A nanobody against PilZ, variant by variant

The nanobody covers a surface of PilZ, a bacterial type IV pilus biogenesis protein, that has two neighboring parts. One is a patch of aromatic and methionine side chains on loops and strands, bordered by arginine. The other is a helical face that presents tyrosine, leucine and alanine beside a few charged residues. Every structure and binding outcome described here comes from computation, and none from measurement.

Target sequence: MIDLVVNFDTLHQLYRAYMPFIQPAGLFIATSESHYLGQELTIAYQLPGSVNKHEFQGMVVWINPLGASGGRPAGIGIKILSDAELHKQHIETLLARELASGDLTCTM

Starting nanobody: QLQLVESGGGLVQAGGSMRLSCAASRNINYSLIGWHRQAPGKQRELVAKIFGSATYYADSVKGRFTISRDNTKNTVYLQMNSLKVEDTAVYYCAAEGFFSGQWYWGQGTQVTVSS

This is the structural model for those sequences.
């Protein structure tokens, strides 16, 4: 049973969702539904440019409430519990291409 | 509030090595962090950046500079090898706060490469 589904349409959306400071890896998922810290969920996600669905067991480690500043909607930060190195590698390989393009507006 | 403090700059002979450090002042979660430099009379340019374990280098420093991260110390490093006079600049670290969405800059550290 899938608790949440997220489709990343662009590398920028994936960049904004990936939480590299969460060990071993984390994803931010926008949702208006209530969750609680420590809650375990089955998450499905789709990477940009791929029809393949990926699935993992995760745990809520952060809650961004409605109305929070910082340019993110209400949602949850999920620590990846199952096959984390595989998911990390898939995500970071895609984001390495975005990083190399210089298209992130981090150039100032 | 995220504060970034650079250290490790100074004077070095051409062909030499130097390591810069950038320490974040709190448990601040950042997504992207990197090094920029500004030589006298020139525009600030990106040198290297790191996101997770993925890295990027400007062509002018590839093979000579290495960026790395120590999450346990909340510190990012720039190892600079085979230094050239044209690497002389003020080096700044900059990070994008994950939750704030804002960019933060350090004060800069001077690197001077003499011939």
């Amino acid at each position: 049973m899938i608790d949440l589904v997220v489709n990343f349409d662009t590398l920028h959306q994936l960049y904004r969702a990936y939480m590299p400071f969460i060990q071993p890896a984390g994803l931010f998922i926008a949702t208006s539904e209530s969750h609680y810290l420590g809650q375990e969920l089955t998450i499905a996600y789709q990477l940009p440019g791929s029809v393949n669905k990926h699935e993992f067991q995760g745990m809520v480690v952060w809650i961004n409430p409605l109305g929070a500043s910082g340019g993110r909607p209400a949602g949850i930060g999920i620590k990846i519990l199952s096959d984390a190195e595989l998911h990390k590698q898939h995500i970071e390989t895609l984001l390495a291409r975005e990083l190399a393009s210089g298209d992130l507006t981090c150039t100032m | 509030q995220l504060q970034l403090v650079e250290s490790g700059g100074g004077l070095v002979q051409a062909g030499g090595s130097m390591r810069l450090s950038c320490a974040a002042s709190r448990n601040i979660n950042y997504s992207l962090i990197g090094w920029h430099r500004q030589a006298p009379g020139k525009q600030r340019e990106l040198v290297a950046k790191i996101f997770g374990s993925a890295t990027y280098y400007a062509d002018s420093v590839k093979g000579r500079f290495t960026i790395s991260r120590d999450n346990t110390k909340n510190t990012v490093y720039l190892q600079m090898n085979s230094l050239k006079v044209e690497d002389t600049a003020v080096y700044y670290c900059a990070a994008e706060g994950f939750f704030s969405g804002q960019w933060y800059w350090g004060q800069g550290t001077q690197v001077t490469v003499s011939s």

Residues are numbered sequentially along each chain, not by an antibody scheme. In the starting design, the binder's CDR3 loop lies on the aromatic patch around target F21, F28 and W62, and CDR2 meets the helical face around target L95 and L99. CDR1 touches target Y15 and F21. Each variant is built on and compared with the current lead, which at first is this starting design.

The first variant is I28S+F98W. Binder I28, in CDR1, has no stable contact with the target. F98, in CDR3, rests against target A17, M19, F21, F28 and R72. The variant is predicted to bind much more tightly, and it becomes the current lead. W98 keeps most of that packing, reaches target W62 and forms hydrogen bonds with the backbone of target R16 and Y18. The larger indole ring probably fills the patch better, and it has an NH donor that phenylalanine lacks. S28 makes no lasting contact, which points toward the tryptophan, although this pair alone cannot separate the two edits.

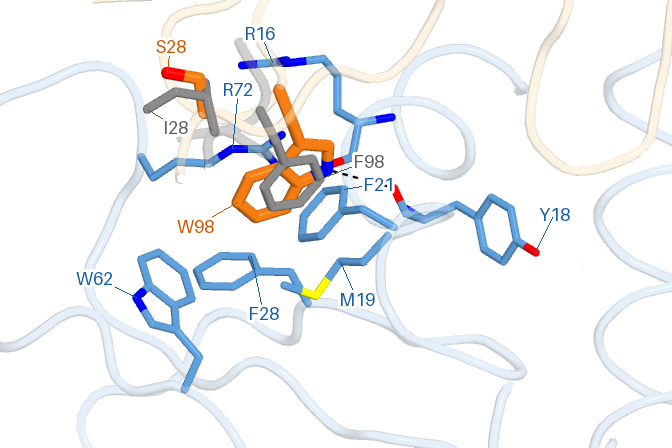
F98W+I28S near target R16, Y18, F21, W62 and R72, with old side chains in gray, new ones in orange and target residues in blue. In every panel, a dashed line is a polar contact in that particular model; some don't hold up in repeat predictions, and the text doesn't count them.

Y30F+S31T alters adjacent CDR1 residues. Y30 only grazes target P20 and F21, while S31 sits against target Y15 and hydrogen-bonds to it. Predicted binding is essentially unchanged, so the current lead stays. F30 is as peripheral as the tyrosine, and T31 still touches Y15 but loses the hydrogen bond. Neither that bond nor the Y30 hydroxyl appears essential here.

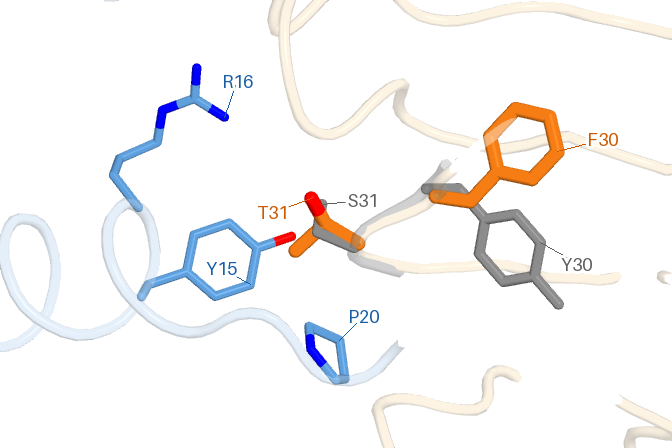
Y30F+S31T beside target Y15, R16 and P20.

F51L changes a CDR2 residue that lies among target Y15, Y18, L95 and L99. This variant is predicted to bind more tightly, and the edit is carried forward. L51 touches the same residues, and binder framework residue N71 gains a hydrogen bond to target Q23. The unchanged neighbors do not explain the gain, but a smaller, branched side chain may fit this hydrophobic site more comfortably than a flat ring.

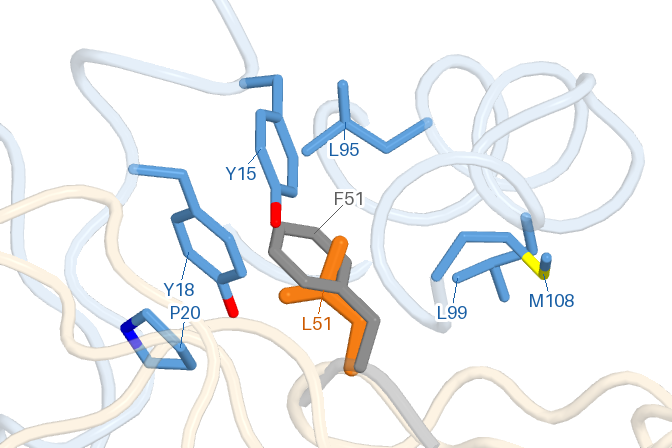
F51L among target Y15, Y18, L95 and L99.

Y30D puts an acid in place of the CDR1 tyrosine that skims target P20 and F21. The design is predicted to bind much more weakly, and the edit is dropped. The nanobody cannot be placed reliably on the target, so there are no new contacts to interpret. Since phenylalanine is tolerated here, the ring may support the shape of CDR1, or a negative charge may be unwelcome.

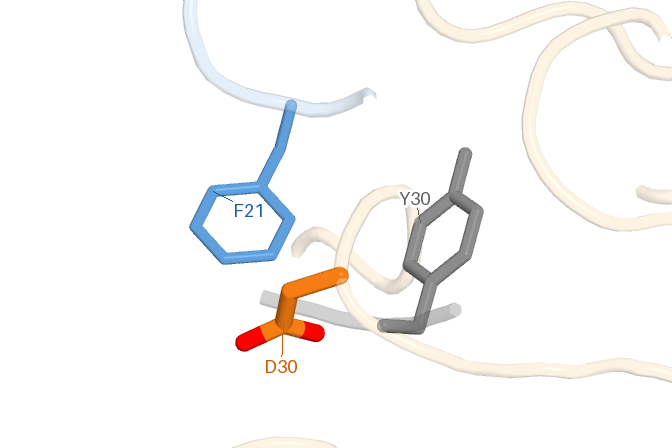
Y30D next to target F21.

In N29D+L51Y, the edits fall on N29, a CDR1 residue touching target F21, and on L51, which contacts target Y15, Y18, L95 and L99. The pair is predicted to bind far more weakly than the current lead. D29 touches target F21 and W62, Y51 keeps the leucine's neighbors, and the bond from binder N71 to target Q23 disappears. Crowding by the tyrosine or a charge against aromatic rings could each be responsible.

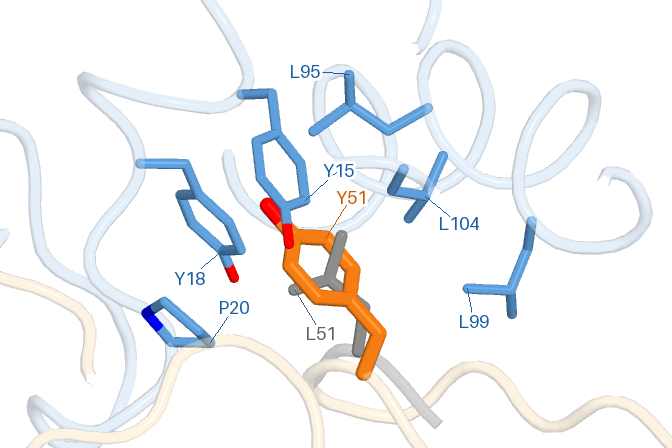
L51Y among target Y15, Y18, L95 and L99.

W98D replaces the tryptophan that lies on target M19, F21, F28, W62 and R72 and bonds to the nearby backbone. With this edit the nanobody is predicted to bind much more weakly. D98 forms a salt bridge with target R72, but the tryptophan's packing and hydrogen bonds are gone. An ion pair seems a poor exchange for covering so much nonpolar surface.

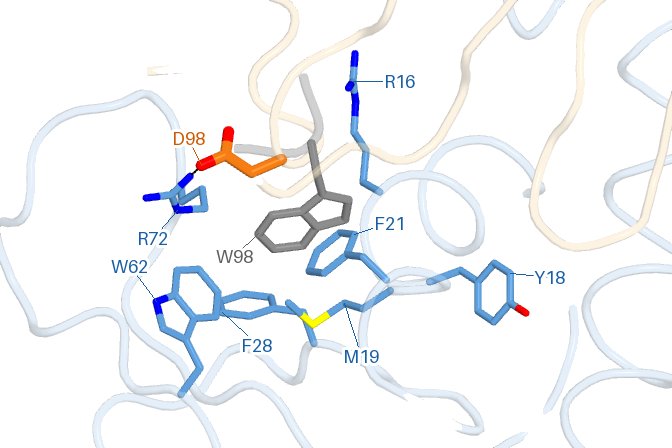
W98D with target M19, F21, F28, W62 and R72.

F99Y adds a hydroxyl to the CDR3 ring that lies along target N64, G70 and R72. It is predicted to bind about as tightly as the current lead, which is retained. Y99 extends to target W62 and S69, hydrogen-bonds to target N64 and the S69 backbone, and makes backbone hydrogen bonds with target R16 and R72. The extra contacts bring no evident gain, perhaps because polar groups must give up bonds to water to make them.

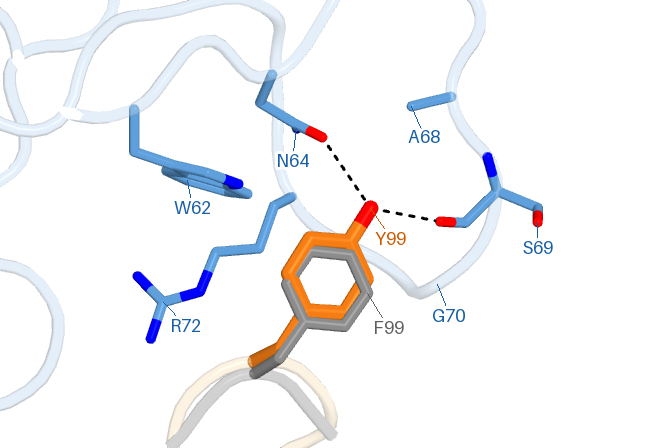
F99Y beside target W62, N64, S69, G70 and R72.

S31D+A54E introduces two acids. S31 hydrogen-bonds to target Y15, and A54, in CDR2, makes a backbone hydrogen bond with target E92. The variant is predicted to bind much more weakly, and no dependable arrangement of the complex emerges. E54 may be repelled by target E92, and D31 may be costly to bury against Y15, but the two effects cannot be separated.

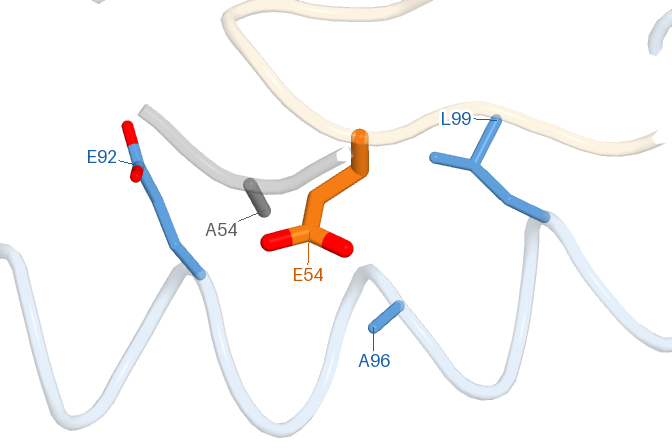
A54E near target E92, A96 and L99.

Y30M+W98E changes both the tyrosine at the margin of target P20 and F21 and the tryptophan on the aromatic patch. This design is predicted to bind far more weakly, with its position on the target unresolved. By analogy with W98D, an acid at position 98 could be enough to account for the loss, so little can be concluded about M30.

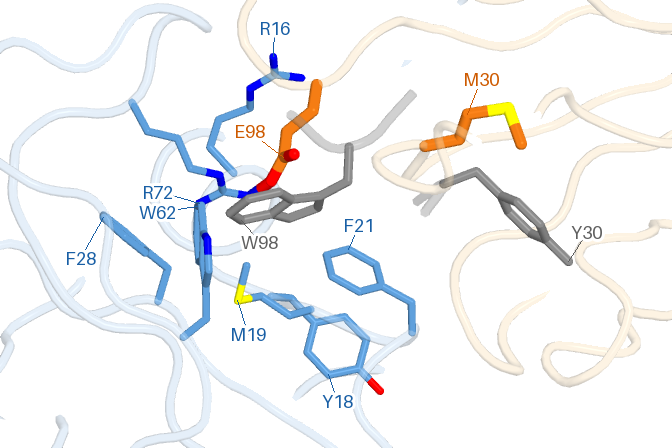
Y30M+W98E with target M19, F21, F28, W62 and R72.

N29S+W98E pairs the same replacement of the tryptophan with a shorter side chain where N29 meets target F21. Again the nanobody is predicted to bind much more weakly, and the modelled complex is too uncertain to read. The shared W98E is the likeliest cause, although neither variant tests it alone.

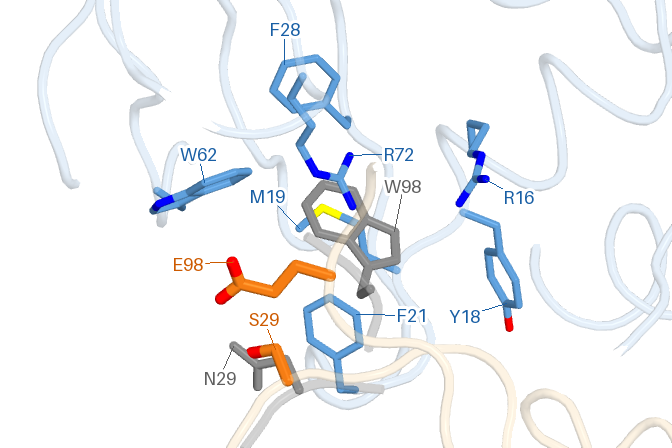
N29S+W98E with target R16, Y18, F21, W62 and R72.

N29F+W103F edits N29, on target F21, and the CDR3 residue W103, on target C106. Predicted binding stays about level, and neither edit is kept. F29 still meets F21, and F103 touches target T105 and C106. Elsewhere, binder L46 gains contact with target G102, while binder N71 loses its bond to Q23 and binder F99 leaves N64. Both positions seem to accept phenylalanine, though opposing effects could be cancelling.

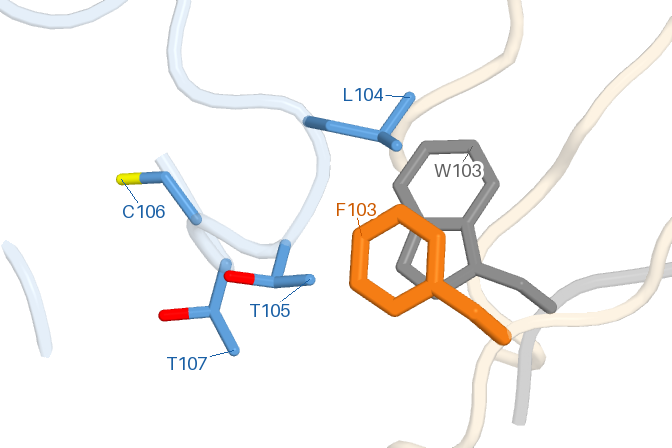
W103F beside target L104, T105, C106 and T107.

N29M+F99L places aliphatic side chains where N29 touches target F21 and where F99 touches target N64, G70 and R72. The combination is predicted to bind more tightly and becomes the current lead. M29 spans target F21 and W62, and binder L99 rests on target W62 and R72, while binder W103 loses contact with target C106. Closer hydrophobic packing around W62 is a plausible reason, but the credit belongs to the pair.

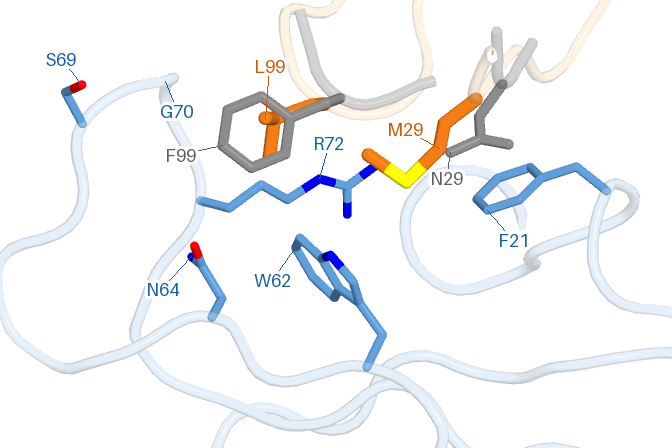
N29M+F99L with target F21, W62, N64, G70 and R72.

S31L+L32I changes the serine bonded to target Y15 and its CDR1 neighbor L32, which lies against target Y15 and L99. The result is predicted to bind much more weakly, and it yields no trustworthy placement. Given that threonine is tolerated at position 31, leucine may be too bulky or too nonpolar there. Isoleucine's branching near the backbone could also disturb the loop.

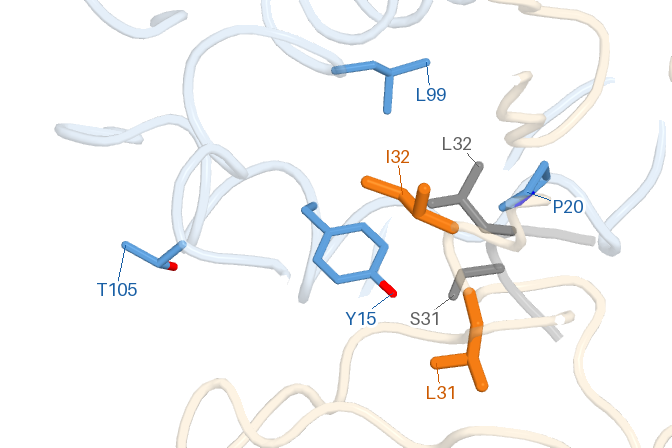
S31L+L32I near target Y15, P20, L99 and T105.

L51S+Y56F acts on CDR2, where L51 sits among target Y15, Y18, L95 and L99, and Y56 covers target L99 and A100. Relative to the current lead, it is predicted to bind far more weakly. F56 preserves the tyrosine's contacts, whereas S51 only brushes its surroundings. An underfilled hydrophobic site at position 51 is the likelier explanation, although Y56F is not tested separately.

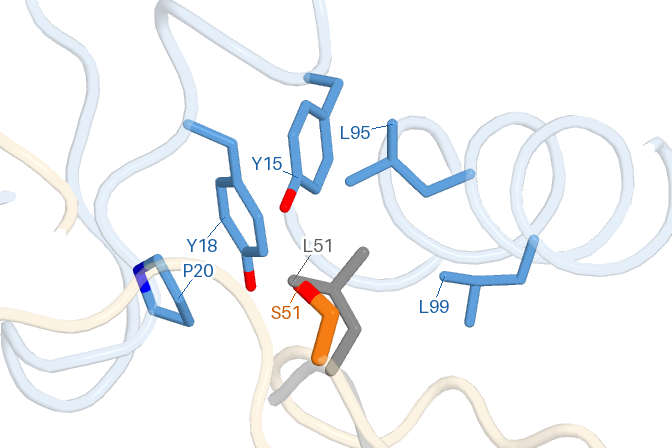
L51S among target Y15, Y18, P20, L95 and L99.

L51Y, now on its own, replaces the leucine that contacts target Y15, Y18, L95 and L99. The variant is predicted to bind much more weakly. Y51 keeps those neighbors and adds target P20, but binder S31 and L32 no longer pack against Y15. The long, hydroxyl-tipped ring may crowd the site and displace CDR1. This edit could therefore account for the earlier N29D+L51Y result without any contribution from D29.

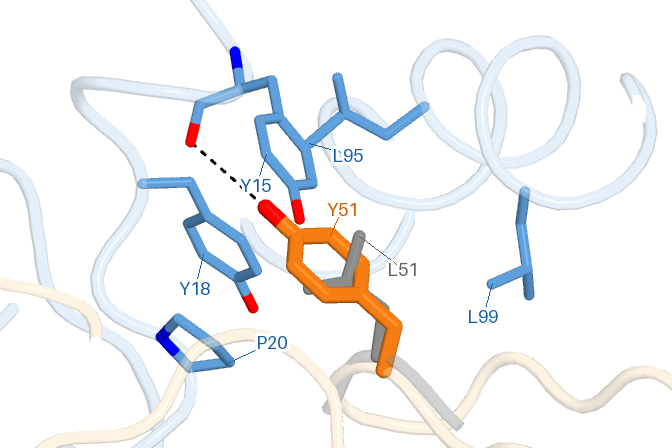
L51Y with target Y15, Y18, P20, L95 and L99.

W98M substitutes a flexible nonpolar chain for the indole on target M19, F21, F28, W62 and R72. This nanobody is predicted to bind far more weakly, and where it would sit is unclear. Hydrophobic character alone appears insufficient, since methionine offers neither a broad, flat surface nor a side-chain hydrogen bond donor.

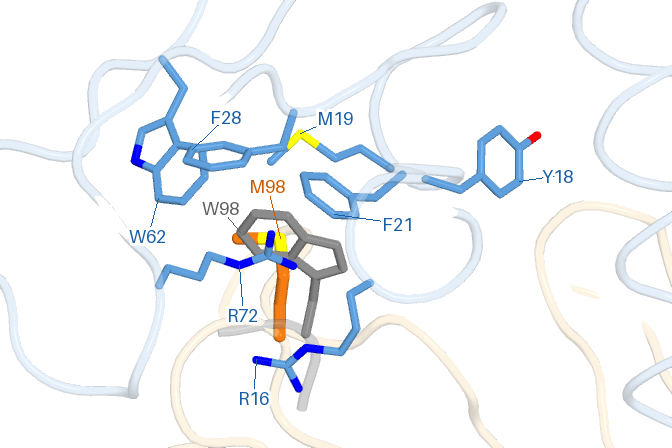
W98M with target M19, F21, F28, W62 and R72.

Y56L+W98F changes the tyrosine over target L99 and A100 and returns the tryptophan on the aromatic patch to phenylalanine. It is predicted to bind more weakly, so the current lead stands. L56 retains the tyrosine's contacts. F98 touches target M19, F21 and R72 but misses F28 and W62, and its ring cannot hydrogen-bond to the target backbone as the indole does. Binder S31 also loses its bond to target Y15. This fits a preference for tryptophan, though Y56L may contribute.

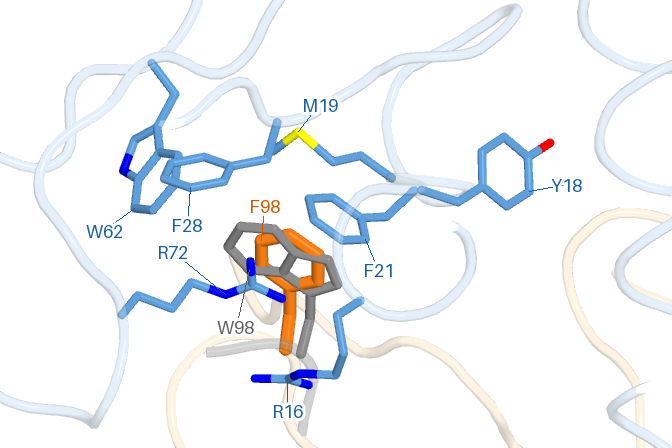
W98F with target R16, Y18, F21, F28, W62 and R72.

S53N+Y56R edits two CDR2 residues: S53, which hydrogen-bonds to target K88 and E92, and Y56, on target L99 and A100. The pair is predicted to bind much more weakly and is not kept. N53 has no persistent contact, while R56 still lies on the same target residues as the tyrosine. The lost hydrogen bonds may explain the result, as may a positive charge on a nonpolar stretch of helix.

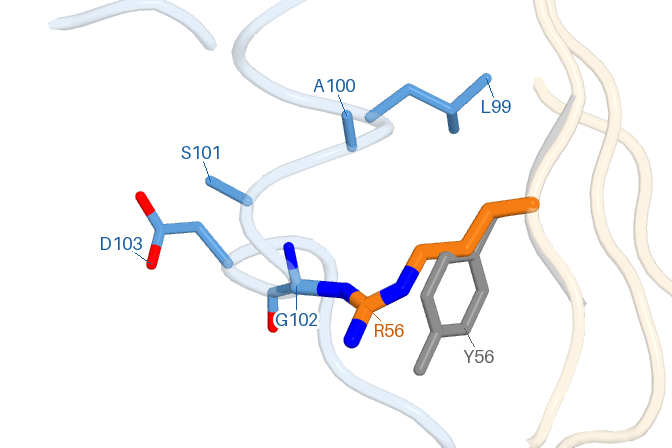
Y56R near target L99, A100, S101, G102 and D103, with the old binder superimposed on the new pose.

The best design of the series carries I28S+N29M+F51L+F98W+F99L. It is predicted to bind much more tightly than the starting design, and its interface is modelled with confidence.

Final nanobody: QLQLVESGGGLVQAGGSMRLSCAASRNSMYSLIGWHRQAPGKQRELVAKILGSATYYADSVKGRFTISRDNTKNTVYLQMNSLKVEDTAVYYCAAEGWLSGQWYWGQGTQVTVSS

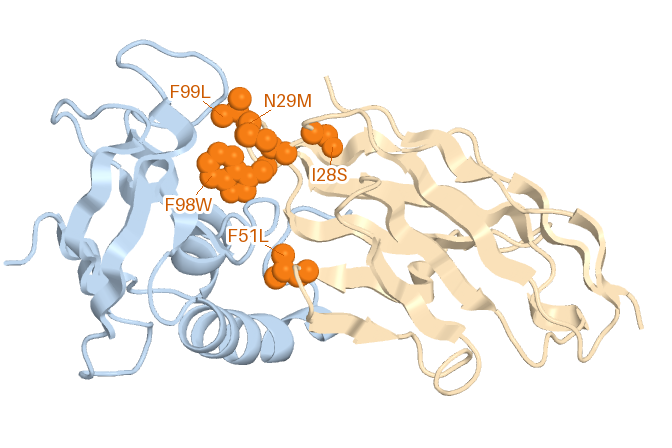
The whole final complex, with the target in pale blue, the binder in pale orange and the side chains that differ from the start as orange spheres.

The predictions favor a binder with an anchor on each part of this surface. On the aromatic patch, they favor tryptophan at binder position 98, covering target M19, F21, F28, W62 and R72 and bonding to the backbone of R16 and Y18. Methionine at binder position 29 and leucine at 99, favored as a pair, add packing around target W62. On the helical face, binder position 51 does best with leucine, a medium-sized nonpolar side chain, ahead of phenylalanine and far ahead of tyrosine.

Around these anchors, the evidence comes mostly from paired edits and is less certain. It supports a small hydroxyl-bearing residue at binder position 31 beside target Y15, leucine at 32, serine at 53 near target K88 and E92, and tyrosine at 56 over target L99 and A100. An aromatic ring at binder position 30 also seems worth keeping despite its slight contact.

The predictions disfavor replacing the tryptophan and appear to penalize both overfilling and underfilling the site at position 51. Every variant that adds an acid is predicted to bind much more weakly, even when it forms a salt bridge with target R72. Overall, they favor well-fitted nonpolar packing over added charge or extra hydrogen bonds at the edge of the interface.